Client: What is the target, and where is its site?

Consultant: It is a hemerythrin-like domain-containing protein from Pseudomonadota. The site is a mostly helical surface, with a hydrophobic patch bordered by charged residues. All structures and outcomes here are computed predictions, not measurements.

Client: Here is the target: MQWEDEYSVGVAELDDQHKGIIDLFTVINAAIDSREGWSDVFFKLEKLREHARFHFAVEVSLMRMHGYSKLAEHVEQHKHFLDKLDQLQMTTLSRQVTMNTIEYLGNWYSEHMKTQDREFVRYIIDHGKVNLTHPPAA

And here is the starting minibinder: MESKREEFVREIEREIERRERAGDSSDADPLRDFLEVFLKFGVENEEDFESFRRLFYRFFIGRQ

Backbone model:
Amino acid sequence: MQWEDEYSVGVAELDDQHKGIIDLFTVINAAIDSREGWSDVFFKLEKLREHARFHFAVEVSLMRMHGYSKLAEHVEQHKHFLDKLDQLQMTTLSRQVTMNTIEYLGNWYSEHMKTQDREFVRYIIDHGKVNLTHPPAA
Amino acid sequence: MESKREEFVREIEREIERRERAGDSSDADPLRDFLEVFLKFGVENEEDFESFRRLFYRFFIGRQ
């Protein structure tokens, strides 16, 4: 799985967090292919889980700040992703089953970005009057 | 450097307090959640830190 321009939600800071998650999918798949120790794969899976939790919490904060009407629906989608990761880490699975599950999650996440994340960012831009062309305040 | 992170945390905390004093608890709660994310996940590299700072100013402080 690699970053593609069609994944952009139009906000560089969120795109950067998405790229970080996509990079972790790539690193995990490489670790599985190289036959590294299973404990190393589990460590990388935990990093993916923590980065996803971080990113999802940032998104929820933005949605709450701007009153996004589909917040609860979006949180359920986040829960689906995290539940799948938890299931993967809680069971002894073959290398192939782990690879297939990670591929599923990567494809699910790319669709989530293109649809659900893009929708909420558009909502916030329309209602919050965010100026994406201005320099950051920093 | 650790001092930049500490300054950012204090800046967010001041904004939370300002919003709570103004009676804007509905605006303070999401910002408190945002701060908890920053502290809990220990943003480890300079790029992620700067990205987090820009999100704060753009989406929680707003333009200007």

Will the target be bound less tightly after P to D at position 30 and L to K at position 55?

Consultant: Yes, less tightly, as predicted. Binder P30 originally rests against target R64 and M65, and binder L55 against target E13. The variant has no reliable pose, so neither mutation can be singled out.

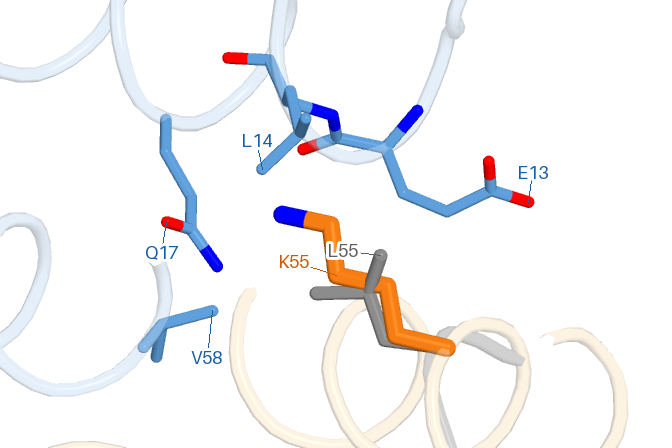
L to K at position 55, overlaid on the earlier pose near target E13 and Q17, with the old side chain gray, the new orange and target residues blue. These views use one predicted model apiece and draw its polar contacts as dashes; the discussion ignores those that don't recur across predictions.

Client: How does P to D at position 30 with F to G at position 59 compare with the parent sequence?

Consultant: Predicted binding is weaker, again without a trustworthy pose. Glycine removes a binder ring that nestles among target V11, L62, I124 and V130, a plausible cost, though both mutations could matter.

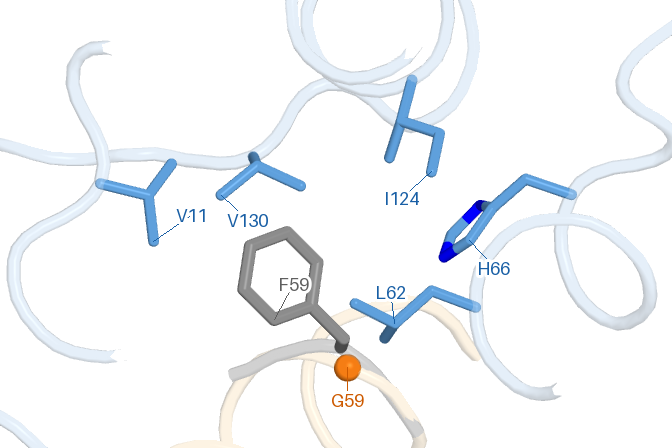
F to G at position 59, overlaid on the earlier pose near target V11, L62 and I124.

Client: Would P to I at position 30 with R to M at position 58 leave binding unaffected?

Consultant: No, predicted binding drops. Methionine cannot keep binder R58's salt bridge to target E13, but the pose is too uncertain to assign blame.

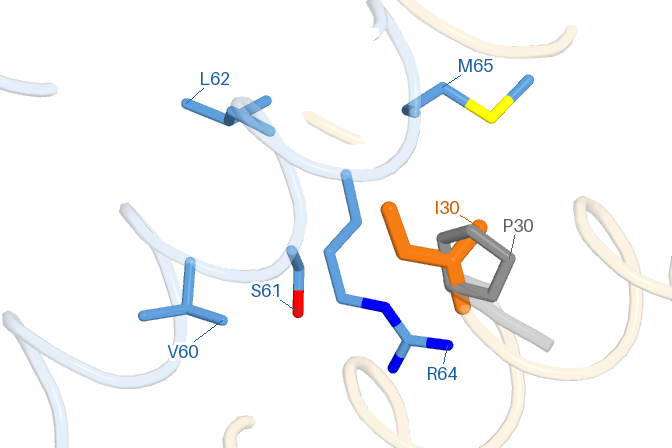
P to I at position 30, overlaid on the earlier pose near target R64 and M65.

Client: Do K to E at position 40 and F to Y at position 60 give better affinity?

Consultant: Yes, better predicted affinity, and both enter the parent sequence. Binder K40 faces the like charge of target R53, whereas E40 forms a salt bridge with it. Binder Y60 keeps the packing on target S61, L62 and M65, adding hydrogen bonds to S61 and the L62 backbone. The pose shifts, and binder F34 leaves target S61. Either mutation could supply the gain.

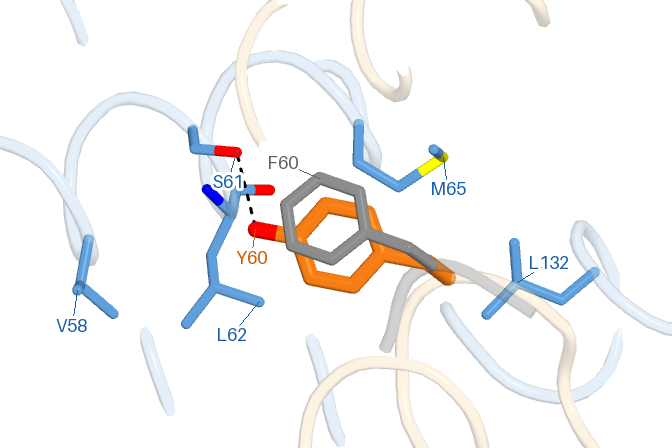
F to Y at position 60, near target S61, L62 and M65.

Client: Will binding be looser after R to Q at position 54?

Consultant: Yes, it is predicted to be looser. Binder Q54 still lies against target E13 but loses arginine's salt bridge, suggesting that the charge matters.

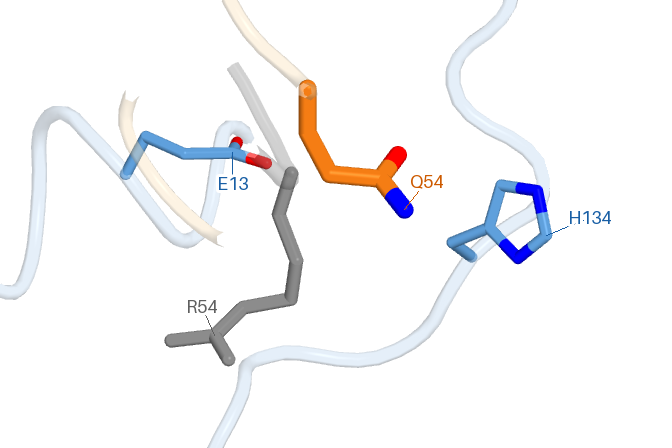
R to Q at position 54, near target E13 and H134.

Client: Describe the variant with A to G at position 22 and F to S at position 59.

Consultant: It is expected to bind more weakly than the parent sequence, and its pose is unresolved. Binder A22 has no stable target contact, though glycine can destabilize a helix. Serine, small and polar, seems a poor substitute for binder F59 among target V11, L62 and I124.

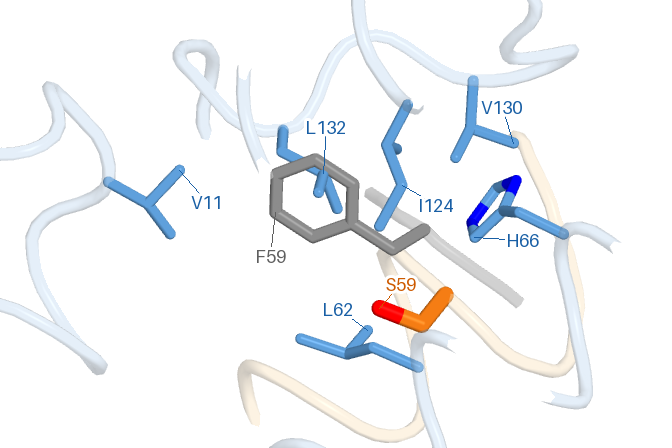
F to S at position 59, near target V11, L62 and I124.

Client: Is it true that D to L at position 29 leaves binding unaffected?

Consultant: Yes, predicted binding is essentially unaffected, so the parent sequence stays. Binder D29 only grazes target R64, and leucine finds no lasting partner.

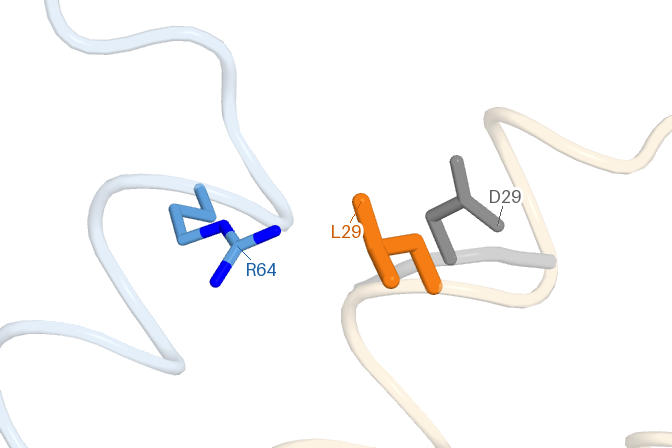
D to L at position 29, near target R64.

Client: Do V to I at position 37 and S to N at position 51 improve affinity?

Consultant: Yes, modelled affinity improves, and both carry forward. Binder V37 touches target A57, while the larger isoleucine also reaches F54 and V58. Binder S51 merely brushes target E13, but asparagine packs against it and hydrogen-bonds to its backbone. The pose also shifts, bringing binder R53 and R54 against the target's C-terminal tail, so the credit cannot be divided.

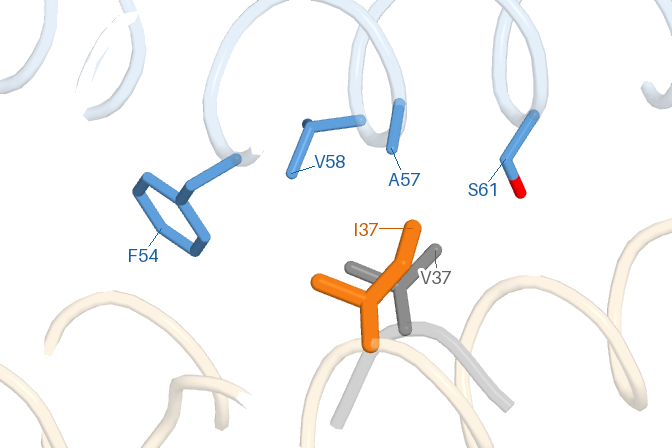
V to I at position 37, near target F54, A57 and V58.

Client: Will the target be held less tightly after D to R at position 48?

Consultant: No, far more tightly in the prediction, and the mutation is kept. Binder D48 has no regular partner, whereas arginine forms a salt bridge with target E50 and lies against target F54. Its length and positive charge apparently suit this acidic and aromatic edge, outweighing losses elsewhere, including binder I37's contact with target F54.

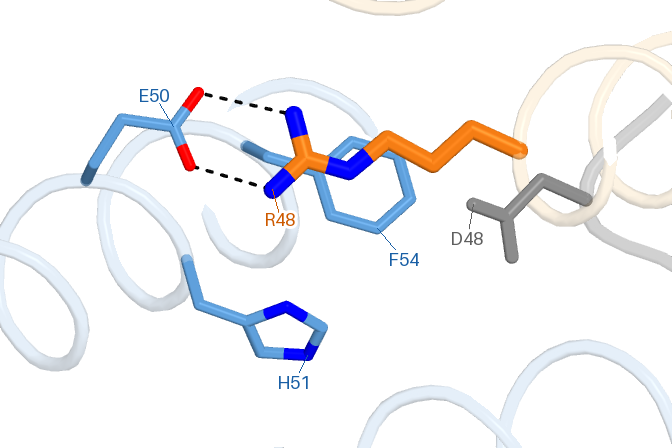
D to R at position 48, near target E50, H51 and F54.

Client: How does R to E at position 19 compare?

Consultant: Its computed binding matches the parent sequence, which stays. Binder R19 hardly reaches target M65, and glutamate makes no consistent contact. Binder R63 newly touches target K129, to no evident benefit.

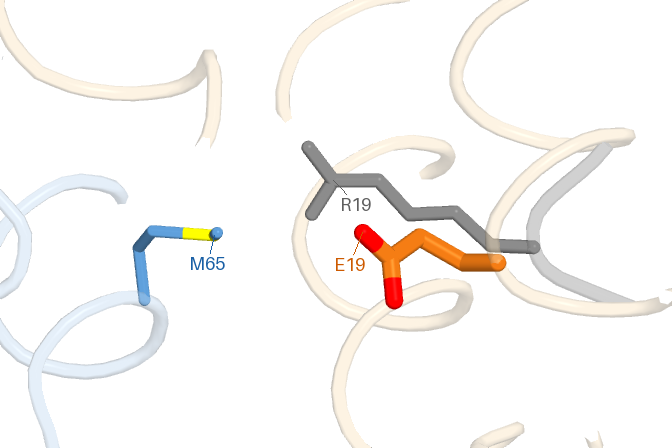
R to E at position 19, near target M65.

Client: Would I to F at position 37 with F to L at position 52 leave binding unchanged?

Consultant: No, predicted binding falls. Binder F37 extends beyond target A57 to V58 and S61, while binder L52 keeps target F54 but loses V58. The new ring may fit poorly, or the lost one may be missed. Wider contact alone guarantees nothing.

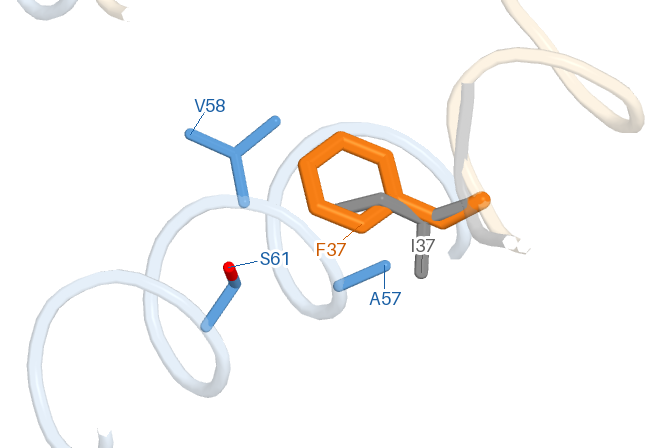
I to F at position 37, near target A57, V58 and S61.

Client: Does F to G at position 59, by itself, give better affinity?

Consultant: No, poorer predicted affinity. The binder's backbone hydrogen bond to target H66 survives, but its packing on target V11, L62, I124 and V130 disappears. That points to the ring's hydrophobic burial as valuable in itself.

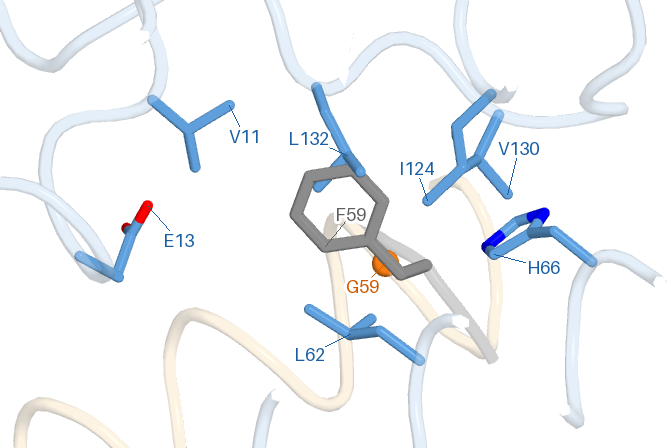
F to G at position 59, near target V11, L62, H66 and I124.

Client: Will binding be less tight after R to E at position 48?

Consultant: Yes, far less tight, by prediction. The binder loses its salt bridge to target E50 and its packing on target F54, leaving glutamate skimming target H51. New contacts from binder I37 and R63 do not compensate. Both acidic residues fare much worse than arginine here, consistent with E50 favoring a positive partner.

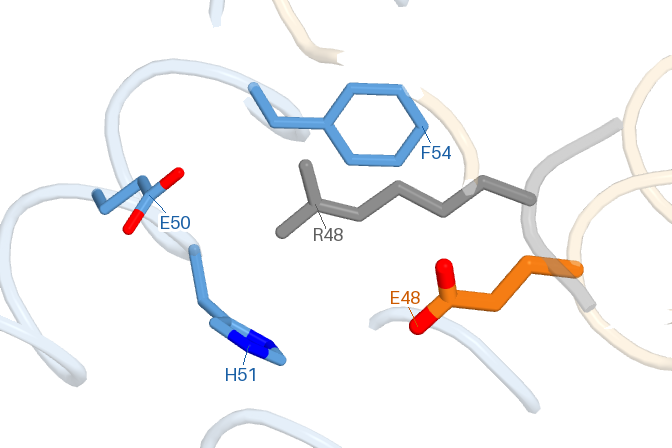
R to E at position 48, near target E50, H51 and F54.

Client: Describe the variant with F to I at position 41 and R to T at position 53.

Consultant: It is modelled to bind more weakly. Binder F41 spans target R53, F54 and A57, while isoleucine reaches only F54. The binder's own R53 gives up just a faint touch on the target's tail, so the ring is the likelier loss, though it is not isolated.

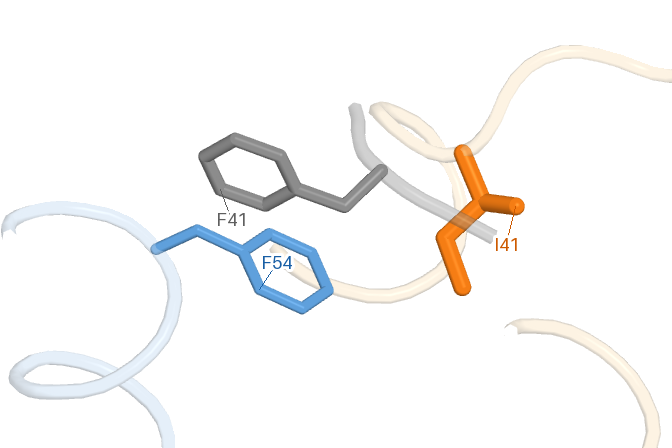
F to I at position 41, with the old binder overlaid on the new pose near target F54.

Client: Is binding unaffected by I to L at position 37 with F to L at position 41?

Consultant: No, predicted binding drops sharply. Binder L37 keeps target A57 and adds V58, but binder L41 retains only target F54. The salt bridge from binder E40 to target R53 also goes. Perhaps the ring helps position that arginine, though either mutation could contribute.

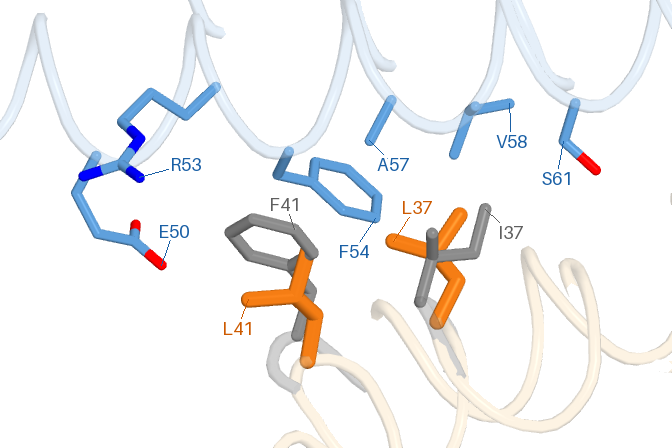
I to L at position 37 and F to L at position 41, near target R53, F54 and A57.

Client: Does D to Y at position 27 give better affinity?

Consultant: No, about equal predicted affinity, so it is not adopted. Binder D27 scarcely meets target M65, while tyrosine packs on M65 and L132. As the pose shifts, binder A22 gains target P136 and binder F59 loses target V130, so the changes may cancel.

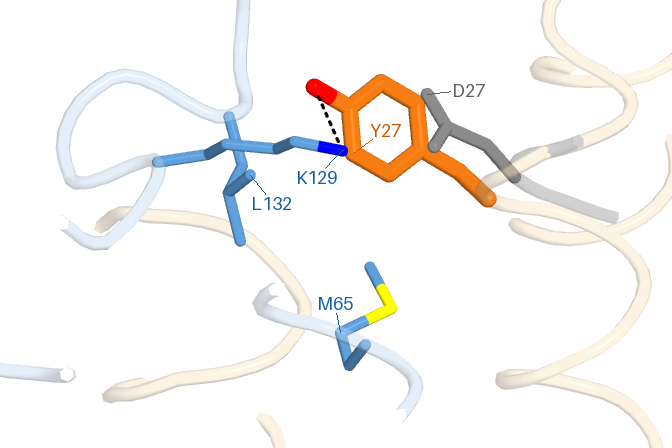
D to Y at position 27, near target M65 and L132.

Client: Will the target be bound less tightly after P to D at position 30 alone?

Consultant: No, more tightly in the prediction, and it joins the parent sequence. Binder D30 packs on target R64 and M65 as proline does, and binder D27 now settles against M65. The contacts explain little, though a negative charge near R64 may help. The earlier losses involving this mutation may reflect its partner mutations or the different parent sequence.

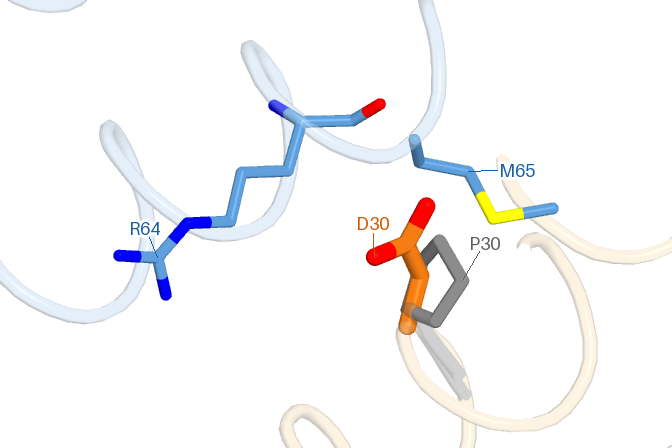
P to D at position 30, near target R64 and M65.

Client: How does E to D at position 11 with D to I at position 33 compare?

Consultant: Predicted binding is about the same, and neither is kept. Binder position 11 has no firm target contact either way. Binder I33 packs on target R64 in place of a salt bridge, while binder D30 takes over that bridge and leaves target M65. The neighboring acid seems able to stand in.

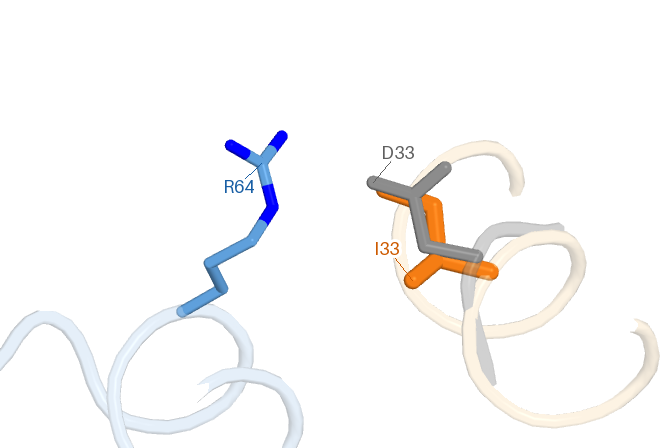
D to I at position 33, near target R64.

Client: Would F to E at position 41 with Y to V at position 57 leave binding unaffected?

Consultant: No, predicted binding falls steeply. Binder E41 still touches target F54 and forms a salt bridge with target R53, but binder E40 loses its own. Binder R48 also loses its bridge to target E50 and its hydrogen bond to H51. Binder Y57 gives up only marginal contact with target N131, so disruption around position 41 is the likelier cause.

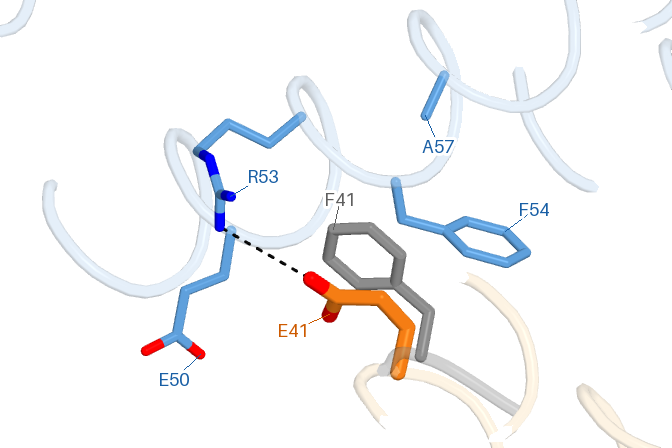
F to E at position 41, near target E50, R53 and F54.

Client: Which design is best overall?

Consultant: The one carrying D30, I37, E40, R48, N51 and Y60. Its predicted binding is far better than the starting design's, with a confidently modelled interface. Its sequence is: MESKREEFVREIEREIERRERAGDSSDADDLRDFLEIFLEFGVENEERFENFRRLFYRFYIGRQ

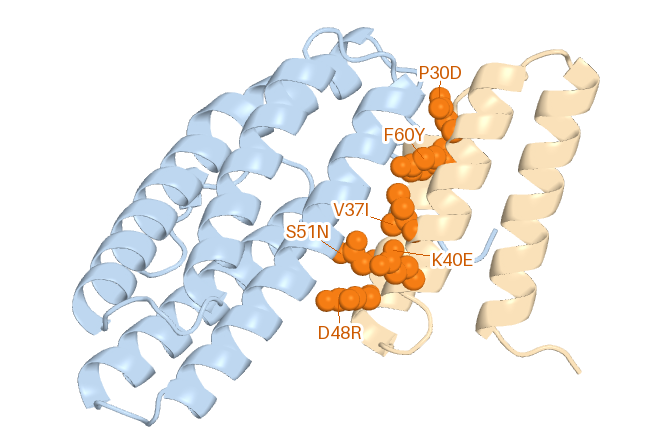
The final complex, with the target pale blue, the binder pale orange and side chains that differ from the start as orange spheres.

Client: So what does this target want from a binder?

Consultant: The predictions favor hydrophobic packing bordered by complementary charges. The clearest single-mutation evidence supports binder R48 against target E50 and F54, binder R54 against target E13, and binder F59 among target V11, L62, I124 and V130. Binder D30 near target R64 also helps, for less clear reasons.

Paired mutations suggest keeping aromatic rings at binder positions 41 and 52 against target F54, and R58 beside target E13. They also support binder E40 facing target R53, Y60 hydrogen-bonding to target S61, I37 on target A57 and N51 at the backbone of target E13.

The predictions argue against acids at binder position 48, losing the charge at 54, and replacing the rings at 41 or 59 with smaller or polar side chains. The mutations tried at peripheral binder positions 19, 27 and 29 make little predicted difference.